Nanobody variants against a Mesorhizobium fucosyltransferase C-terminal domain protein

The target was a fucosyltransferase C-terminal domain-containing protein from an unclassified Mesorhizobium. Its site consisted mostly of loop residues, including V94, D95, P97, L98, R137 and P148, along with strand residues D130 and F132 and helical residues W143 and N144.

Target sequence: MPDWHIVFNSASLFGLPVDIEASPNRTIFAIGEPPTKAHRAFHEGQGKNTIVLTSDAELAARQNAGRRFVLAPPITRSWSVNKTYDQLLVSEVVDKPLRLSWITSNIALLKGHRYRLAFLERLREELDFDLFGRGFRLIGDKWNALAPYRYSIAFENTRADYYFTEKLMDCFVAETMPIYYGSPAITRFFPSDSMVLIDPEDKNVIQKIQEIINSDLWKERRGAIREAKRLVLEKYNTFAYLAGFIESVQDKPLPPEIIHIDSPEVDFGIDE

Starting nanobody: EVQLVESGGGLVQAGGSLRLSCVASGIDIDEQILAWYRQPPGNERDWVATIKDTKRYYADSVKGRFTVSRDNAKNTLYLQMNSLEPEDTATYYCWDFHIIIWGQGTLVTVSS

Predicted starting complex, target first:
Amino acid sequence: MPDWHIVFNSASLFGLPVDIEASPNRTIFAIGEPPTKAHRAFHEGQGKNTIVLTSDAELAARQNAGRRFVLAPPITRSWSVNKTYDQLLVSEVVDKPLRLSWITSNIALLKGHRYRLAFLERLREELDFDLFGRGFRLIGDKWNALAPYRYSIAFENTRADYYFTEKLMDCFVAETMPIYYGSPAITRFFPSDSMVLIDPEDKNVIQKIQEIINSDLWKERRGAIREAKRLVLEKYNTFAYLAGFIESVQDKPLPPEIIHIDSPEVDFGIDE
Amino acid sequence: EVQLVESGGGLVQAGGSLRLSCVASGIDIDEQILAWYRQPPGNERDWVATIKDTKRYYADSVKGRFTVSRDNAKNTLYLQMNSLEPEDTATYYCWDFHIIIWGQGTLVTVSS
Repeated sequence: MPDWHIVFNSASLFGLPVDIEASPNRTIFAIGEPPTKAHRAFHEGQGKNTIVLTSDAELAARQNAGRRFVLAPPITRSWSVNKTYDQLLVSEVVDKPLRLSWITSNIALLKGHRYRLAFLERLREELDFDLFGRGFRLIGDKWNALAPYRYSIAFENTRADYYFTEKLMDCFVAETMPIYYGSPAITRFFPSDSMVLIDPEDKNVIQKIQEIINSDLWKERRGAIREAKRLVLEKYNTFAYLAGFIESVQDKPLPPEIIHIDSPEVDFGIDE
Repeated sequence: EVQLVESGGGLVQAGGSLRLSCVASGIDIDEQILAWYRQPPGNERDWVATIKDTKRYYADSVKGRFTVSRDNAKNTLYLQMNSLEPEDTATYYCWDFHIIIWGQGTLVTVSS
């Protein structure tokens, strides 16, 4: 039986080109990069007859280059809090004493980064909240910026229907209600009651956030947040998602061949 | 092996005072977000007080009567409870938000 090979972000190990001997239709490129033109090279995958799990809907619809493109959320990292699956399963819901946090960075390389930072500056001028991350207040474990908080901002750098990240899923596993800007189709993946959706272009957005964080909505919607946590742990977990996909595959393995894997690069010349 | 051990509970008359202690081991409480919770008999666990950096937060029911503090050198969290009322009767637990399991707690009984 040929083994399954999983290549994360279409990248070779240590950034050097590598050849692997593998059955192509048992080789999966699992892409966690945002589905933008600047990141397209990651989403293309490599090798003929290989499988690509991608959030790039345009690429998935075209089915290019003899590869099998499967539209999927990014599953390369399900949560980044420093807690194991077993610890998260037994974690107890507590009354949370603090209102609002935001874990982000000061990275401003792309348009999505700058859009997020512009909103951060607007929010800081009008609301008091705890800000963590590179360029602000460093934190060793994101759990400590979520668990004591009722709400946390989850603001994606890129909007696409199938693109949501650990920014959202970390909130769910800490049972912290996300105030979310990202995937327009997010309620197809998680209960609509598990989060508050915001639009940075809404001129009342900051007033809306202020009203939410002064409310008990986080406690009233605890059941929906707990269901969202279950989905992260059981469905969108990297291992669980890949195992579910692998179990669905019914074709016969192709004979092993040499597959050349090189590391794609972000095209910073494209700033979308 | 992170452990939080509460002490200082007991029986006290209404209007009285108690000071609860929570000694931490296996973790340094400096820079941590620490809290006191209480569980009244037959009820759910309720938040009481939190200390974050130099800021202190209190549930409305205890504001002006309770004070949370810590001594980093002793790795100990305190709850000073003044003007106690019968409704303050509960088992009191300390909590570090990094820690996911509860300790035994310390029982406070306030008689009228």

All structures and effects described here came from computational prediction, and none was measured. Numbering is sequential along each chain and follows no antibody scheme. Every substitution was in the binder, and each variant was compared with the baseline, the best design up to that point.

F97E, in CDR3, was predicted to impair binding severely. The binder's F97 had rested against target P97, A147 and P148, with a backbone hydrogen bond to W143. The variant could not be placed reliably, but putting a charge on this nonpolar patch was probably costly.

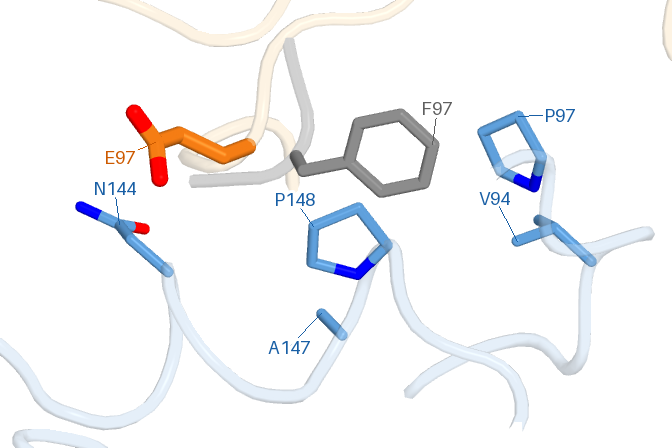
F97E laid onto the earlier design's pose near target V94, P97, A147 and P148, with the old side chain gray, the new one orange and target residues blue. Only one of the repeated predictions is pictured each time, with dashes for its possible hydrogen bonds; the discussion ignores those that don't recur across predictions.

In the presence of Y57R, predicted binding appeared greatly diminished. This CDR2 tyrosine had lain against target L98. The variant again had no dependable binding mode, though a flexible, charged arginine would plausibly cover a leucine less well than an aromatic ring.

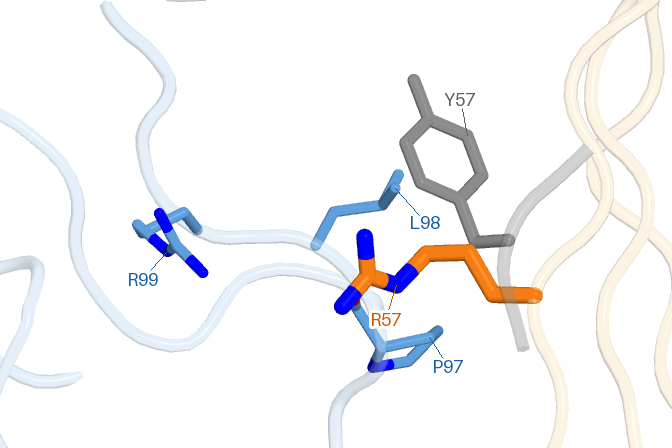
Y57R near target P97, L98 and R99.

When H98T+I99S was introduced in CDR3, the modelled complex was tighter, and this became the baseline. The binder's H98 had only grazed target K83, D141, W143 and N144, whereas T98 hydrogen-bonded to N144 and, through its backbone, to K83. Position 99 made no lasting contact either way. Elsewhere, binder I33 gained contact with target N144, and binder K52 lost its salt bridge to D130. The threonine's polar contacts could explain the gain, but the substitutions were not separated.

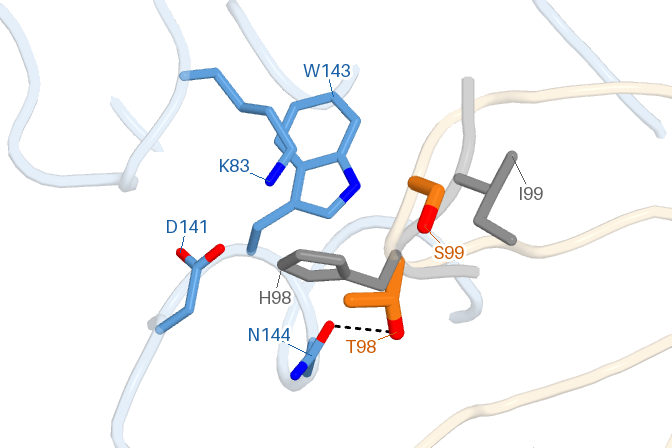
H98T+I99S with target K83, D141, W143 and N144.

The next variant carried K52I, in CDR2, and the computed outcome was an improvement. The lysine had touched target L98 but also placed its positive charge near target R137. Isoleucine only brushed L98, R137 and Y149, so relief of repulsion seemed a likelier cause than added packing. Binder K55 also picked up a salt bridge to target D130. K52I was carried forward.

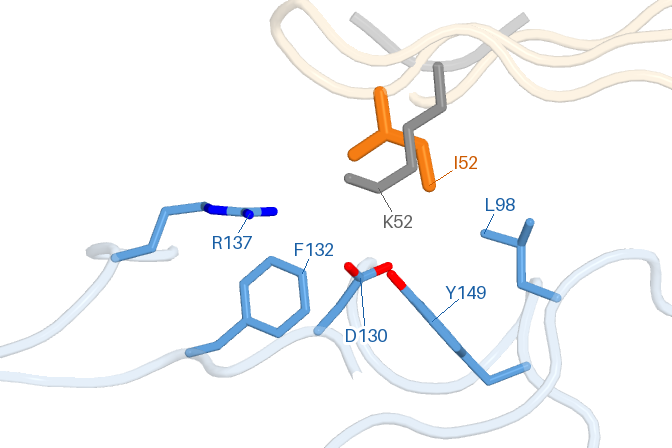
K52I among target L98, D130, F132, R137 and Y149.

I'd call L34I+D53W+T54D a predicted winner, and it became the baseline. In CDR2, D53 had formed a salt bridge with target R137, while W53 instead lay against F132, I139 and N144. Neither position 34, in CDR1, nor position 54 touched the target consistently before or after. The K55 salt bridge disappeared. Covering hydrophobic surface may have been worth more than the lost ion pairs, although this variant alone could not assign the credit.

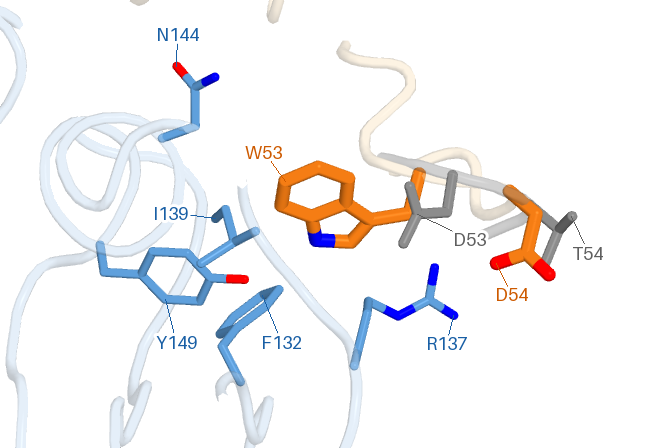
D53W and T54D near target F132, R137, I139 and N144.

E31T+W53D+K55S was expected to impair binding, and was set aside. Aspartate at 53 recovered the salt bridge to target R137 but gave up the tryptophan's contacts with F132, I139 and N144. Position 31, in CDR1, only skimmed target N144 with either residue, and S55 came lightly against R137. Loss of the large ring was the most plausible cause, though it was not isolated.

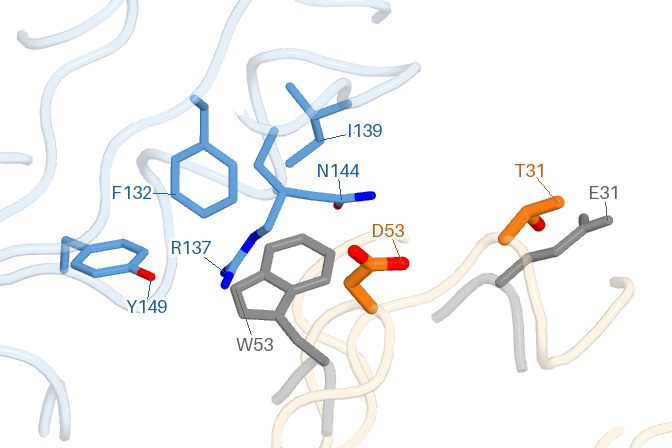
W53D and E31T near target F132, R137, I139 and N144.

With F97Y present, modelled binding appeared sharply diminished. Tyrosine kept the phenylalanine's contacts with target V94, P97, A147, P148 and W143, and even added a hydrogen bond to the backbone of D95. Binder W47 lost its packing against D95, while the K55 salt bridge returned. These contacts did not explain so large a drop, though the hydroxyl may have been awkward to bury in a snug, mostly nonpolar space.

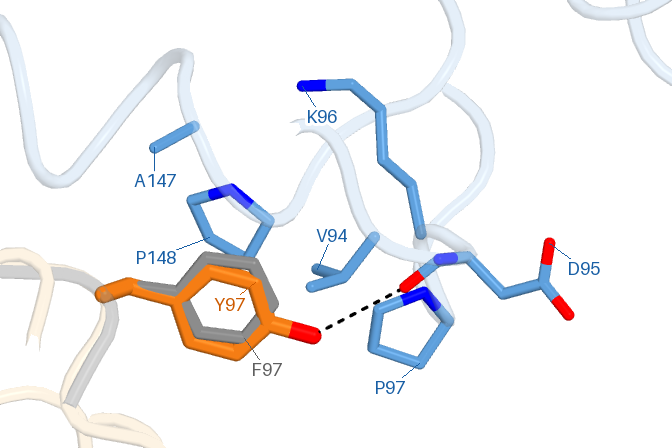
F97Y among target V94, D95, P97, A147 and P148.

Once W95Y was introduced, the predicted complex was tighter, giving a new baseline. Both rings at this CDR3 position leaned on target V94, so the contacts offered no clear reason. The smaller ring may simply have fitted more comfortably.

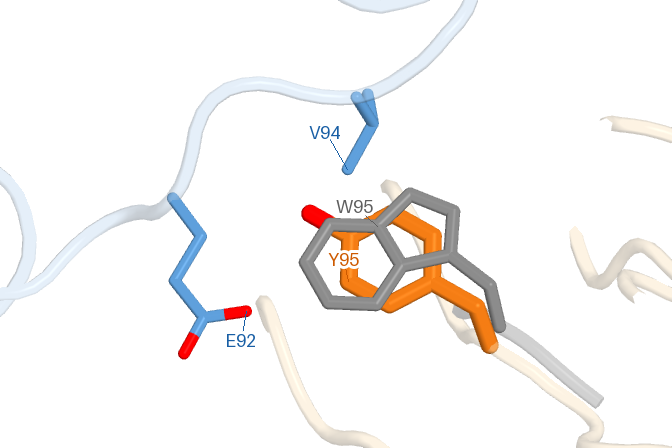
W95Y beside target E92 and V94.

Another variant made the substitution W53S, and the computed result was a decline. In the baseline, W53 covered target F132, R137 and I139, whereas serine hardly reached R137. The K55 salt bridge reappeared, and binder W47 lost packing against target D95. As a single substitution, this supported the idea that the bulky ring at 53 contributed in its own right.

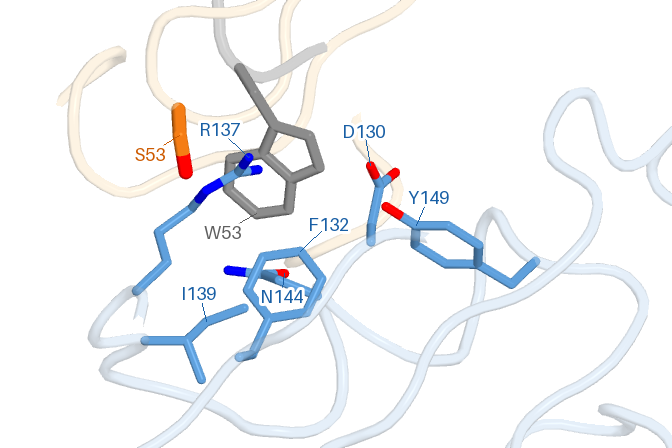
W53S near target F132, R137 and I139.

I'd call E31D+I100H a predicted loser by a wide margin. In CDR3, I100 had nestled against target K83, S91 and W143, and histidine kept only W143. D31 gained a backbone hydrogen bond to target N144, and binder D54 and K55 formed salt bridges with R137 and D130. However, binder W47 lost both its hydrogen bond and its packing with target D95. The new polar contacts apparently did not make up for what was lost, but neither substitution was tested alone.

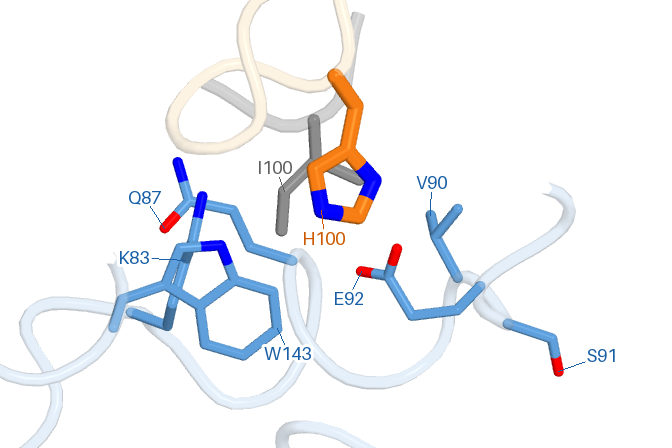
I100H near target K83, S91 and W143.

I33M+Y95R+F97Y was predicted to weaken binding drastically. Binder I33, in CDR1, had contacted target N144, Y95 had contacted V94, and F97 had occupied the patch around P148. No trustworthy arrangement emerged for the variant. Since F97Y had already been damaging alone, little could be concluded about the other two substitutions.

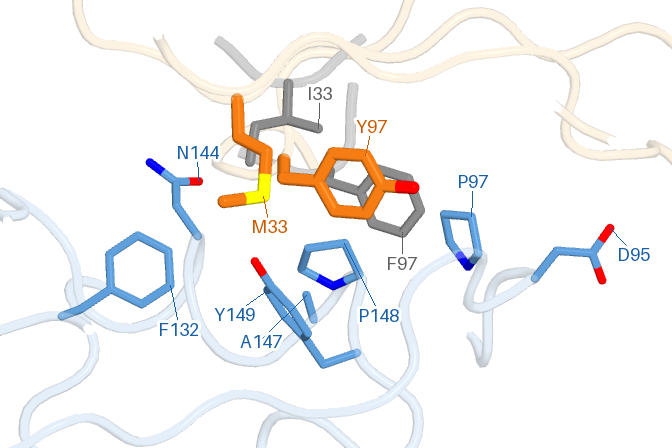
F97Y and I33M near target P97, N144, A147 and P148.

In the presence of T98L, computed binding appeared much reduced. Leucine retained the backbone hydrogen bond to target K83 and pressed against D141, W143 and N144, but could not reproduce the threonine's hydrogen bond to N144. Binder I100 also lost contact with target S91. Taken with the earlier histidine, this suggested that the position suited a small polar side chain better than a bulky one.

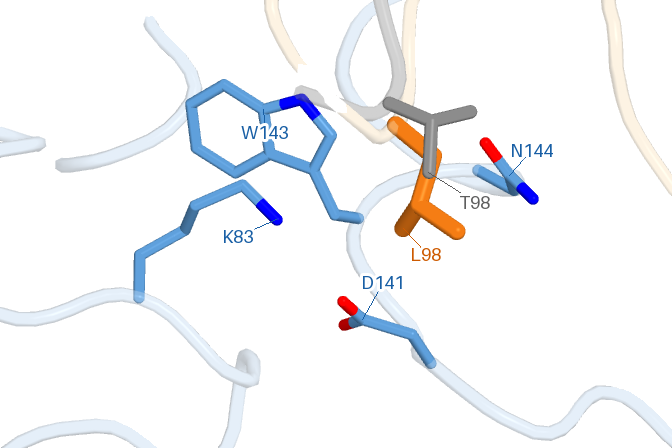
T98L among target K83, D141, W143 and N144.

When I33R+F97Y was introduced, the modelled complex was far weaker. No convincing placement was found, leaving nothing to compare with I33's contact at target N144 or F97's around P148. The tyrosine again obscured any separate effect of position 33.

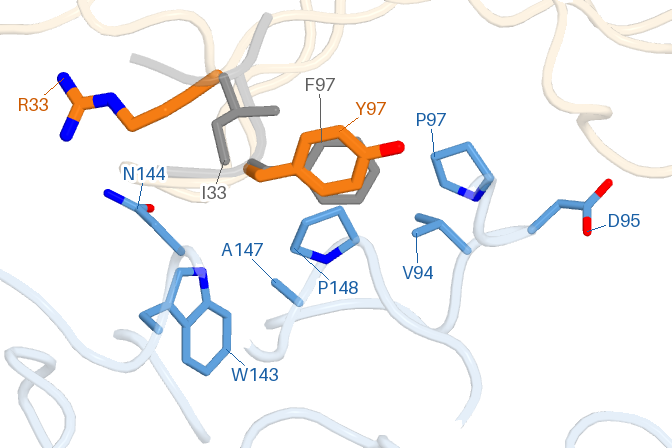
F97Y and I33R near target P97, N144, A147 and P148.

F97Y was also made alone on the baseline containing W95Y, and the predicted outcome was a steep decline. This time tyrosine kept the backbone hydrogen bond to target W143 and the contacts with A147 and P148, but lost V94 and P97. Its poor showing on both backgrounds suggested that even one added hydroxyl was unwelcome here.

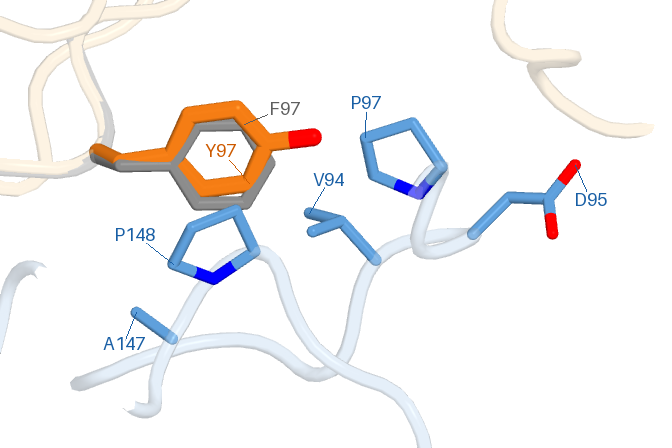
F97Y with target V94, D95, P97, A147 and P148.

The best design overall was the baseline established by W95Y, carrying L34I+K52I+D53W+T54D+W95Y+H98T+I99S. It was predicted to bind far better than the starting nanobody, with a confidently modelled interface.

Final nanobody: EVQLVESGGGLVQAGGSLRLSCVASGIDIDEQIIAWYRQPPGNERDWVATIIWDKRYYADSVKGRFTVSRDNAKNTLYLQMNSLEPEDTATYYCYDFTSIIWGQGTLVTVSS

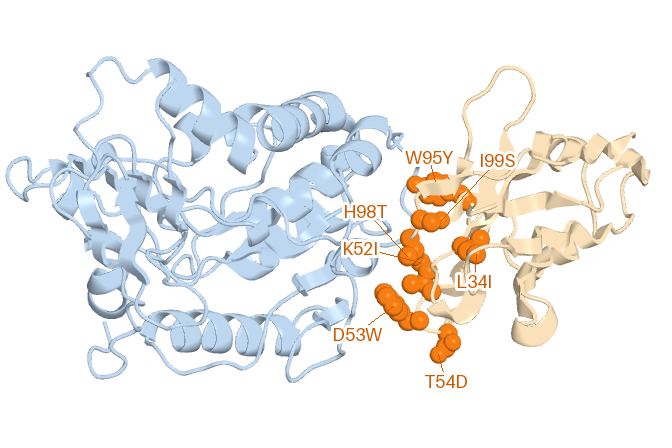
The final complex, with the target pale blue, the binder pale orange and side chains that differ from the start as orange spheres.

Overall, the predictions favored aromatic and hydrophobic coverage of this site. They preferred phenylalanine at binder position 97 against target V94, P97, A147 and P148, and tryptophan at 53 over F132, R137 and I139. They also favored binder Y57 and an uncharged I52 beside target L98, binder Y95 against V94, and a small hydrogen-bonding threonine at 98 beside N144. Isoleucine at 100 looked worth keeping, on less direct evidence. Framework residues Y37, W47 and W102 contacted the target's V94 to P97 stretch but were never varied.

The predictions disfavored glutamate or tyrosine at binder position 97, arginine at 57, leucine at 98, small residues at 53 and lysine at 52. Extra salt bridges were a poor guide, since they appeared in both improved and weakened variants.